# Shaping a nanobody against Roseburia porci thioredoxin

The target was thioredoxin from Roseburia porci, or possibly one domain of that protein.

Target sequence: MVELTKKIFEEQVLMSKIPVMILFYRKEDAECTKLLESAERIADKMQDKAKICKVDVDQEIALALNYQVMDLPLVVFMNYGIFQERIQGNTEEEILLEKLQKLCDCQGTQQIHF

Starting nanobody sequence: QVQLQESGGGLVQAGGSLRLSCAASGSIFGFNYTDWDRQAPGKQRELVATIWRSGVTMYADSVKGRFTISRDNAKNTVYLQMNSLKPEDTAVYYCNANRKLEDGTFEDYWGQGTQVTVSS

Folding the sequences together gives this model.
Amino acid sequence: MVELTKKIFEEQVLMSKIPVMILFYRKEDAECTKLLESAERIADKMQDKAKICKVDVDQEIALALNYQVMDLPLVVFMNYGIFQERIQGNTEEEILLEKLQKLCDCQGTQQIHF
Amino acid sequence: QVQLQESGGGLVQAGGSLRLSCAASGSIFGFNYTDWDRQAPGKQRELVATIWRSGVTMYADSVKGRFTISRDNAKNTVYLQMNSLKPEDTAVYYCNANRKLEDGTFEDYWGQGTQVTVSS
């Protein structure tokens, strides 16, 4: 799982040619800890099909502001640098996987025109 | 080392426009990103806009739809077009930039700031 910072954001997210899931979190938050564990399992399952990133909102103020992060945890899905969806709060691992798999399936079934 | 110099600030009536310039002493094409920040008296410095090397832009909600960040690589200059100005936009505006070096490390550059004052 990638620890995302503003300095690597373009390289890791905006220039990504695979789906990106971004988990916004705070250290020592119990709900965030649960979702971080799910995100690690998702990263193991998806391997090279999708990129799983995390953002420490206390360290990355600009990224948190850009995505209007208020309550935690927050999950954001990106594809080819384009915002797809956000999910507020703890969410079941299977739901996150299903959303990522749908983004991966779109890449495999259509020409990419933007 | 690359140096950044802001210009274009001044006094303007509410509803007016200004264009800030951030001139670099070297090529801006290799910049990872360039920011405009601002700091009002007694407040913390805040991000206003970012332009990435790719050309993707980001804006604070308070300026979205009114401000536009852009660049001219031939002039090594980044701009902030500020329209529909409000007294709340009164601040010192700073240009800063980041570059990824060949060894994989990052280097930051800061300007000195330019004052923008919006009167009612």

The site was largely helical, comprising target residues K6 through E11, L14, M15, A62, L63 and N66, with Q68 in a loop. Nothing was tested in the laboratory, and all structures and binding effects were computed.

Residues are numbered sequentially along each chain, not by an antibody scheme. Every substitution was made in the 120-residue binder, and each step was compared with the parent, the best design up to that point.

## Step 1. R53S and F106Y

Binder R53, in CDR2, hydrogen-bonded through its backbone to target E10, while F106, in CDR3, rested against target K7 and I8. With R53S and F106Y introduced, predicted affinity held about steady, and the parent was kept. S53 retained the backbone bond and added another to E10, while Y106 touched only K7. These small changes may have offset each other.

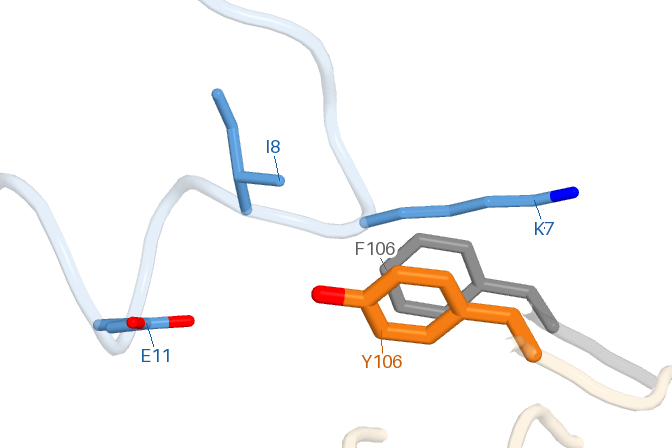
F106Y near target K7, I8 and E11, with the old side chain gray, the new one orange and target residues blue. Only one of the repeated predictions is pictured each time, with dashes for its possible hydrogen bonds; the description keeps to bonds found in a majority of the models.

## Step 2. S54Y and F106M

Binder S54, in CDR2, hydrogen-bonded to target E10 through both backbone and side chain, and F106 lay against target K7 and I8. Under S54Y and F106M, predicted affinity went down sharply, and the pair was discarded. The binder could not be placed reliably. Tyrosine may have crowded the site, or methionine may have replaced a flat ring poorly, but the effects could not be separated.

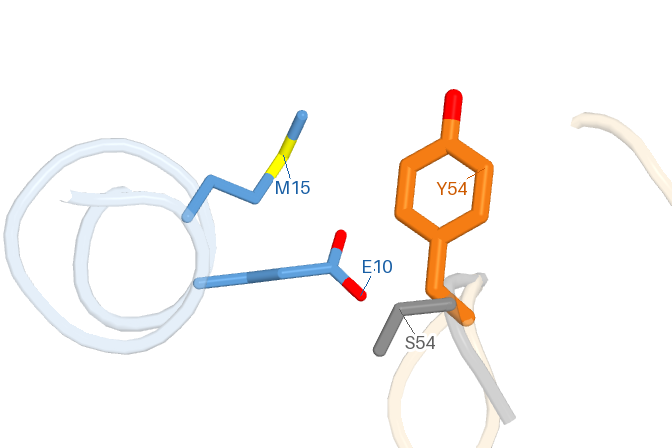
S54Y beside target E10 and M15.

## Step 3. N32D

Binder N32, in CDR1, hydrogen-bonded to the backbone of target K7. The modelled effect of N32D on binding was strongly detrimental, and N32 stayed. No dependable pose emerged. Aspartate resembles asparagine in shape but cannot donate a side-chain hydrogen bond, and its charge may have been unwelcome near target E10.

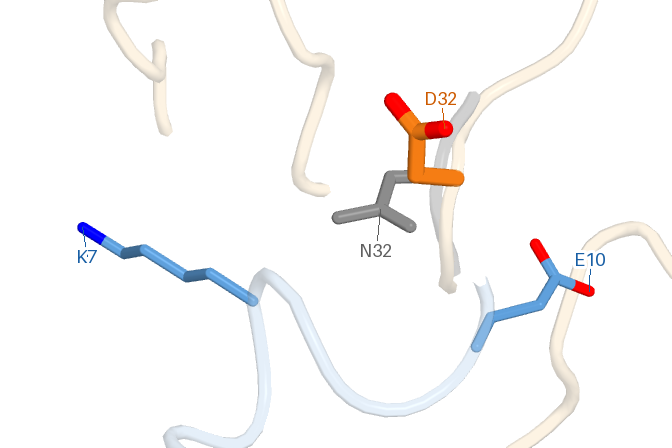
N32D beside target K7 and E10.

## Step 4. T105S and F106Y

In the binder's CDR3, T105 made no lasting target contact, whereas F106 touched target K7 and I8. With T105S and F106Y introduced, computed affinity barely moved, and neither was adopted. S105 stayed clear and Y106 touched only K7. Elsewhere, binder S54 settled against target E10 and binder M58 against target F9, apparently without net benefit.

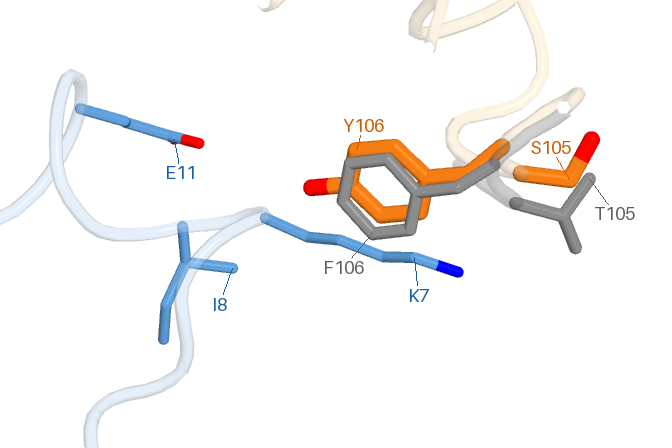
F106Y and T105S with target K7, I8 and E11.

## Step 5. N98Q

Binder N98, in CDR3, only grazed target K7. Under N98Q, expected affinity fell steeply, so the parent stood. The variant's placement was uncertain. So light a contact did not explain the loss, though the longer side chain may have disturbed the loop.

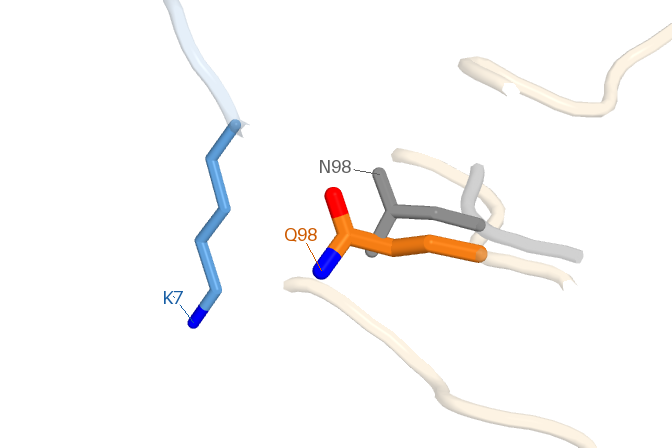
N98Q beside target K7.

## Step 6. S54G

Binder S54 held target E10 through both backbone and hydroxyl. The predicted effect of S54G on binding was roughly neutral, and serine remained. G54 preserved the backbone hydrogen bond, suggesting that the hydroxyl had contributed little.

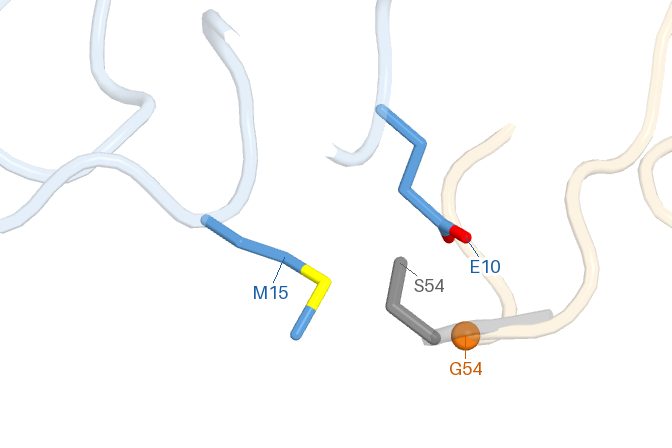
S54G beside target E10 and M15.

## Step 7. Y33H

Binder Y33, in CDR1, lay against target K6 and K7. With Y33H introduced, predicted affinity fell sharply, and the substitution was rejected. No trustworthy arrangement of the complex was found. Lysine has a long hydrocarbon stem beneath its charge, which the smaller, more polar histidine ring probably covered less well.

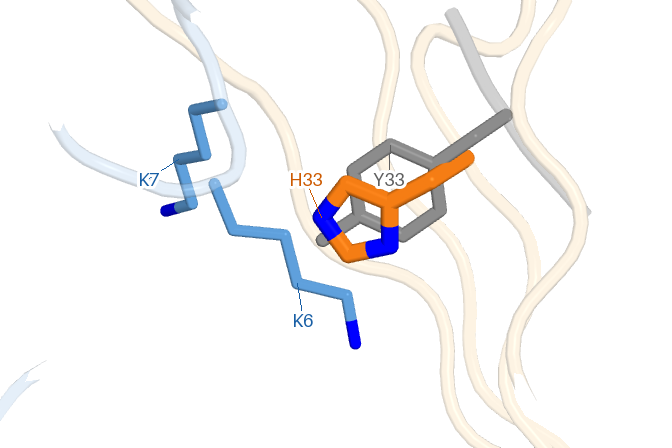
Y33H beside target K6 and K7.

## Step 8. Y33Q and W52A

Binder Y33 covered target K6 and K7, while W52, in CDR2, spanned target K6, F9, E10 and L14. Under Y33Q and W52A, computed affinity went far down, and both rings were retained. The variant had no reliable pose. Removing both aromatics presumably stripped away much of the nonpolar contact, although each one's share was unknown.

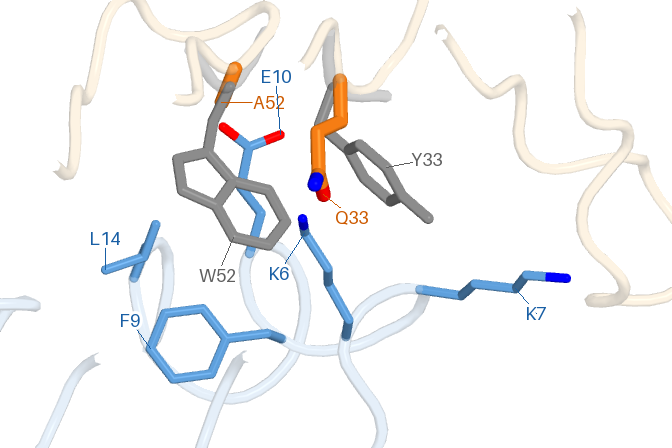
W52A and Y33Q, overlaid on the parent's pose, with target K6, K7, F9, E10 and L14.

## Step 9. W52F and T105S

Binder W52 contacted target K6, F9, E10 and L14, and T105 had no steady partner. The predicted effect of W52F and T105S on binding was favorable, and this variant became the parent. F52 met K6, F9 and E10, S105 remained out of contact, and binder M58 reached target F9. The compact ring may have fitted better. Neither substitution was tested alone, however, and the M58 contact had appeared in step 4 without a gain.

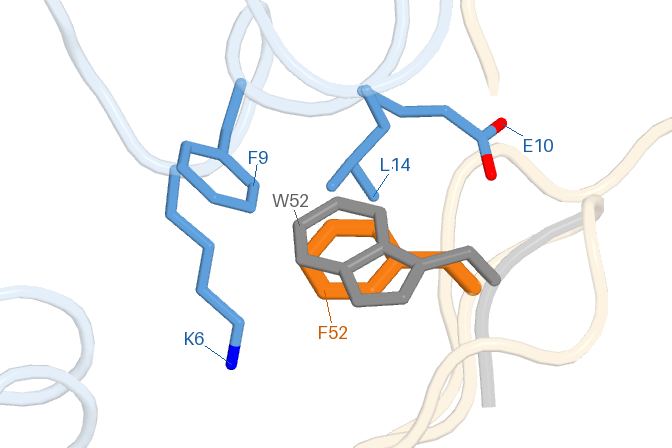
W52F among target K6, F9, E10 and L14.

## Step 10. Y33D

Binder Y33 still rested against target K6 and K7. With Y33D introduced, predicted affinity fell, and tyrosine was kept. D33 formed a salt bridge with K6, but the ring's packing disappeared, and binder T50 lost its hydrogen bond and packing with that lysine. The charge pair apparently could not repay those losses.

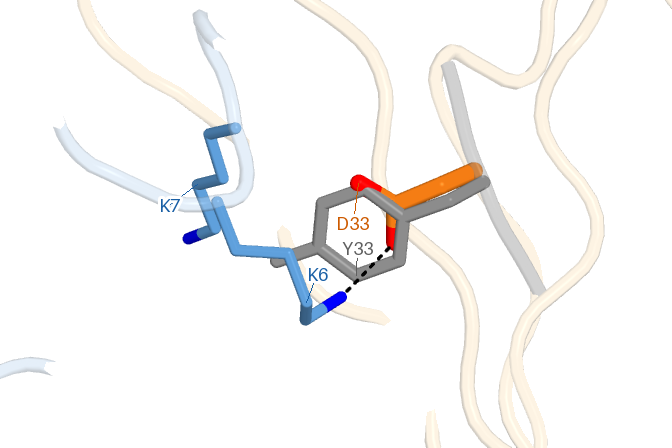
Y33D beside target K6 and K7.

## Step 11. Y33R

Arginine was next placed at binder position 33, where tyrosine covered target K6 and K7. Under Y33R, modelled affinity went down greatly, and the parent stood. The binder adopted a different pose, with R33 hydrogen-bonding to the backbones of target L14, M15, S16 and Y80 and leaning against M15 and Y80. Losing the ring while bringing positive charge toward the lysines probably disfavored the original fit.

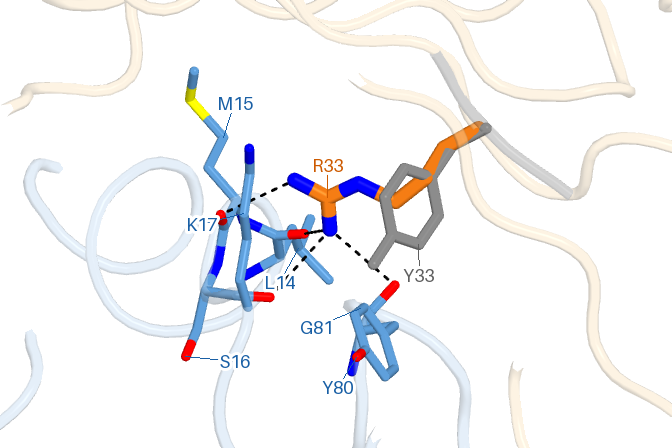
Y33R, with the parent overlaid on the variant's pose, near target L14, M15, S16, K17, Y80 and G81.

## Step 12. S54V

The contacts of binder S54 centered on its hydrogen bonds to target E10. The computed effect of S54V on binding was favorable, and the substitution was carried forward. V54 kept the backbone bond and nestled against target E10, L14 and M15, while binder R53 gained a salt bridge to E10. Valine seemed to reach a nonpolar patch that serine and glycine left uncovered, without the bulk of tyrosine.

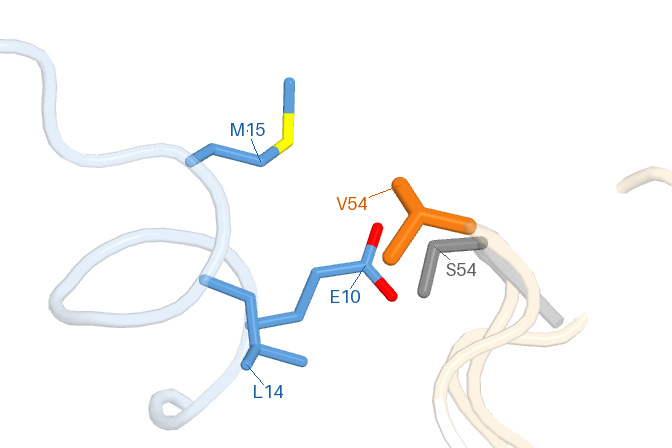
S54V beside target E10, L14 and M15.

## Step 13. T50A and R53E

In the binder's CDR2, T50 touched and hydrogen-bonded to target K6, and R53 held target E10 by a backbone bond and a salt bridge. With T50A and R53E introduced, predicted affinity dropped steeply, and both were discarded. A50 scarcely reached K6, and E53 put negative charge close to E10. Lost bonding, repulsion or both could have been responsible.

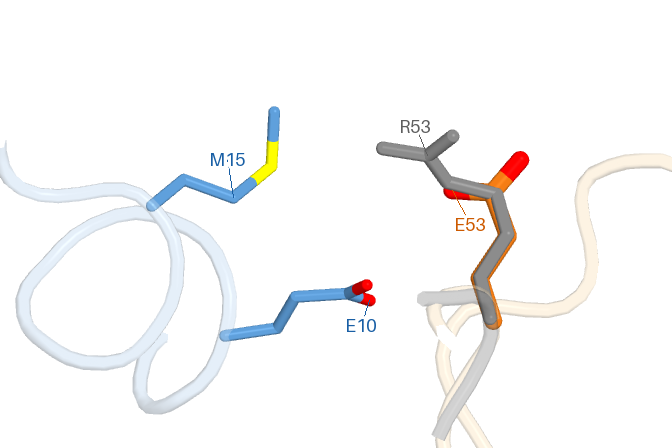
R53E near target E10 and M15.

## Step 14. N32K and V56G

Binder N32 bonded to the backbone of target K7, and V56, in CDR2, touched target L14. Under N32K and V56G, expected affinity went down sharply, leaving the parent in place. No convincing pose was obtained. Lysine may have been too long to reproduce the asparagine's bond, and glycine offered L14 no side chain, but neither was tested separately.

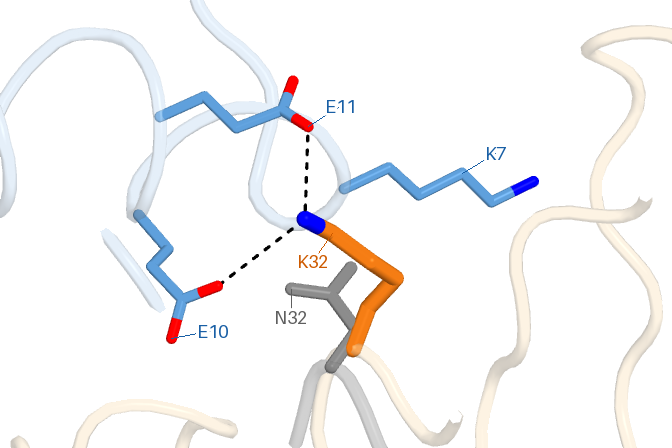
N32K near target K7, E10 and E11.

## Step 15. F29D and F106W

Binder F29, in CDR1, made no consistent target contact, and F106 by now touched only target K7. The predicted effect of F29D and F106W on binding was favorable, and both entered the parent. D29 stayed off the target, while W106 lay against K7. The broader ring may have covered the lysine better, or aspartate may have acted indirectly; the unchanged contacts did not settle the matter.

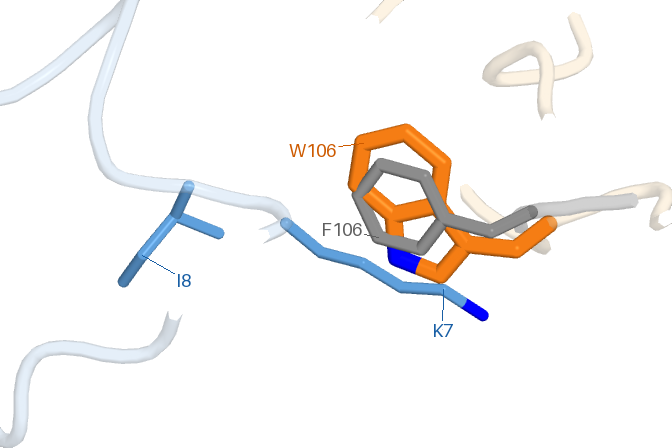
F106W beside target K7 and I8.

## Step 16. F52Q

Binder F52 now sat against target F9, E10 and L14. With F52Q introduced, computed affinity fell sharply, and phenylalanine was retained. The complex could not be modelled with confidence. A flexible, polar amide was probably a poor replacement for a ring on this largely nonpolar patch.

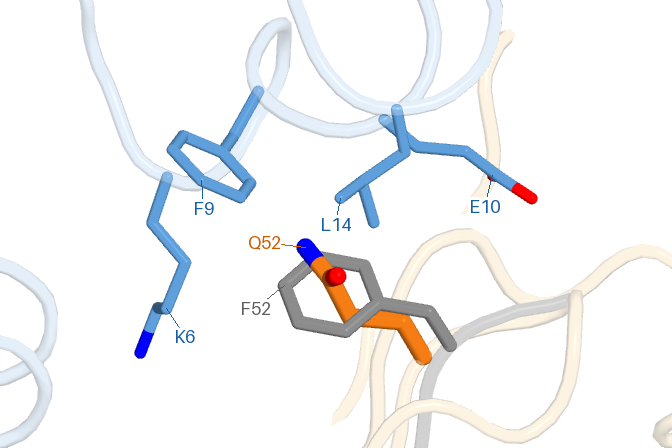
F52Q among target K6, F9, E10 and L14.

## The final design

The best design came from step 15 and carried F29D, W52F, S54V, T105S and F106W. It was predicted to bind far better than the starting nanobody, with moderate confidence in the modelled interface.

Final sequence: QVQLQESGGGLVQAGGSLRLSCAASGSIDGFNYTDWDRQAPGKQRELVATIFRVGVTMYADSVKGRFTISRDNAKNTVYLQMNSLKPEDTAVYYCNANRKLEDGSWEDYWGQGTQVTVSS

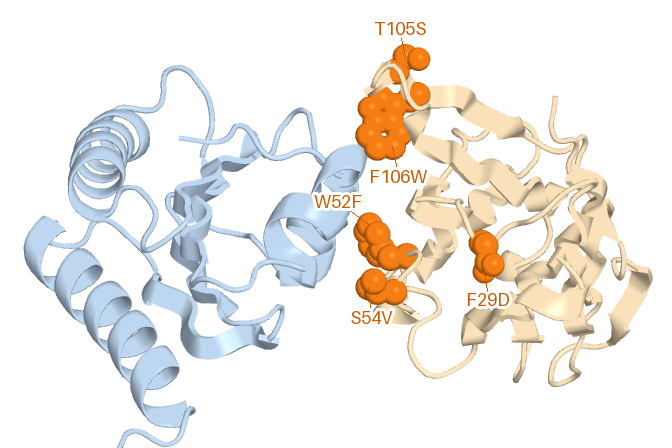
The final complex, with the target pale blue, the binder pale orange and side chains that differ from the start as orange spheres.

## What this target wants from a binder

Around target K6 and K7, the predictions favored aromatic cover combined with polar partners. Binder Y33 lay across both lysines and outperformed every replacement tried, while W106 covered K7. Binder D35 and T50 engaged K6, and N32, N98 and D108 engaged K7, although the salt bridges from D35 and D108 were never tested.

At target F9, L14 and M15, the predictions favored nonpolar side chains of suitable size: phenylalanine at binder position 52 and valine at 54, supported by V56 and M58. Target E10 took backbone hydrogen bonds from binder positions 53 and 54, and positive side chains, R53 and K100, paired with target E10 and E11.

The models argued against replacing Y33 with polar or charged residues, giving up the ring at 52, placing aspartate at 32 or lengthening N98. Tyrosine at 54, glutamate at 53 and lysine at 32 also looked risky, though each appeared only alongside another substitution.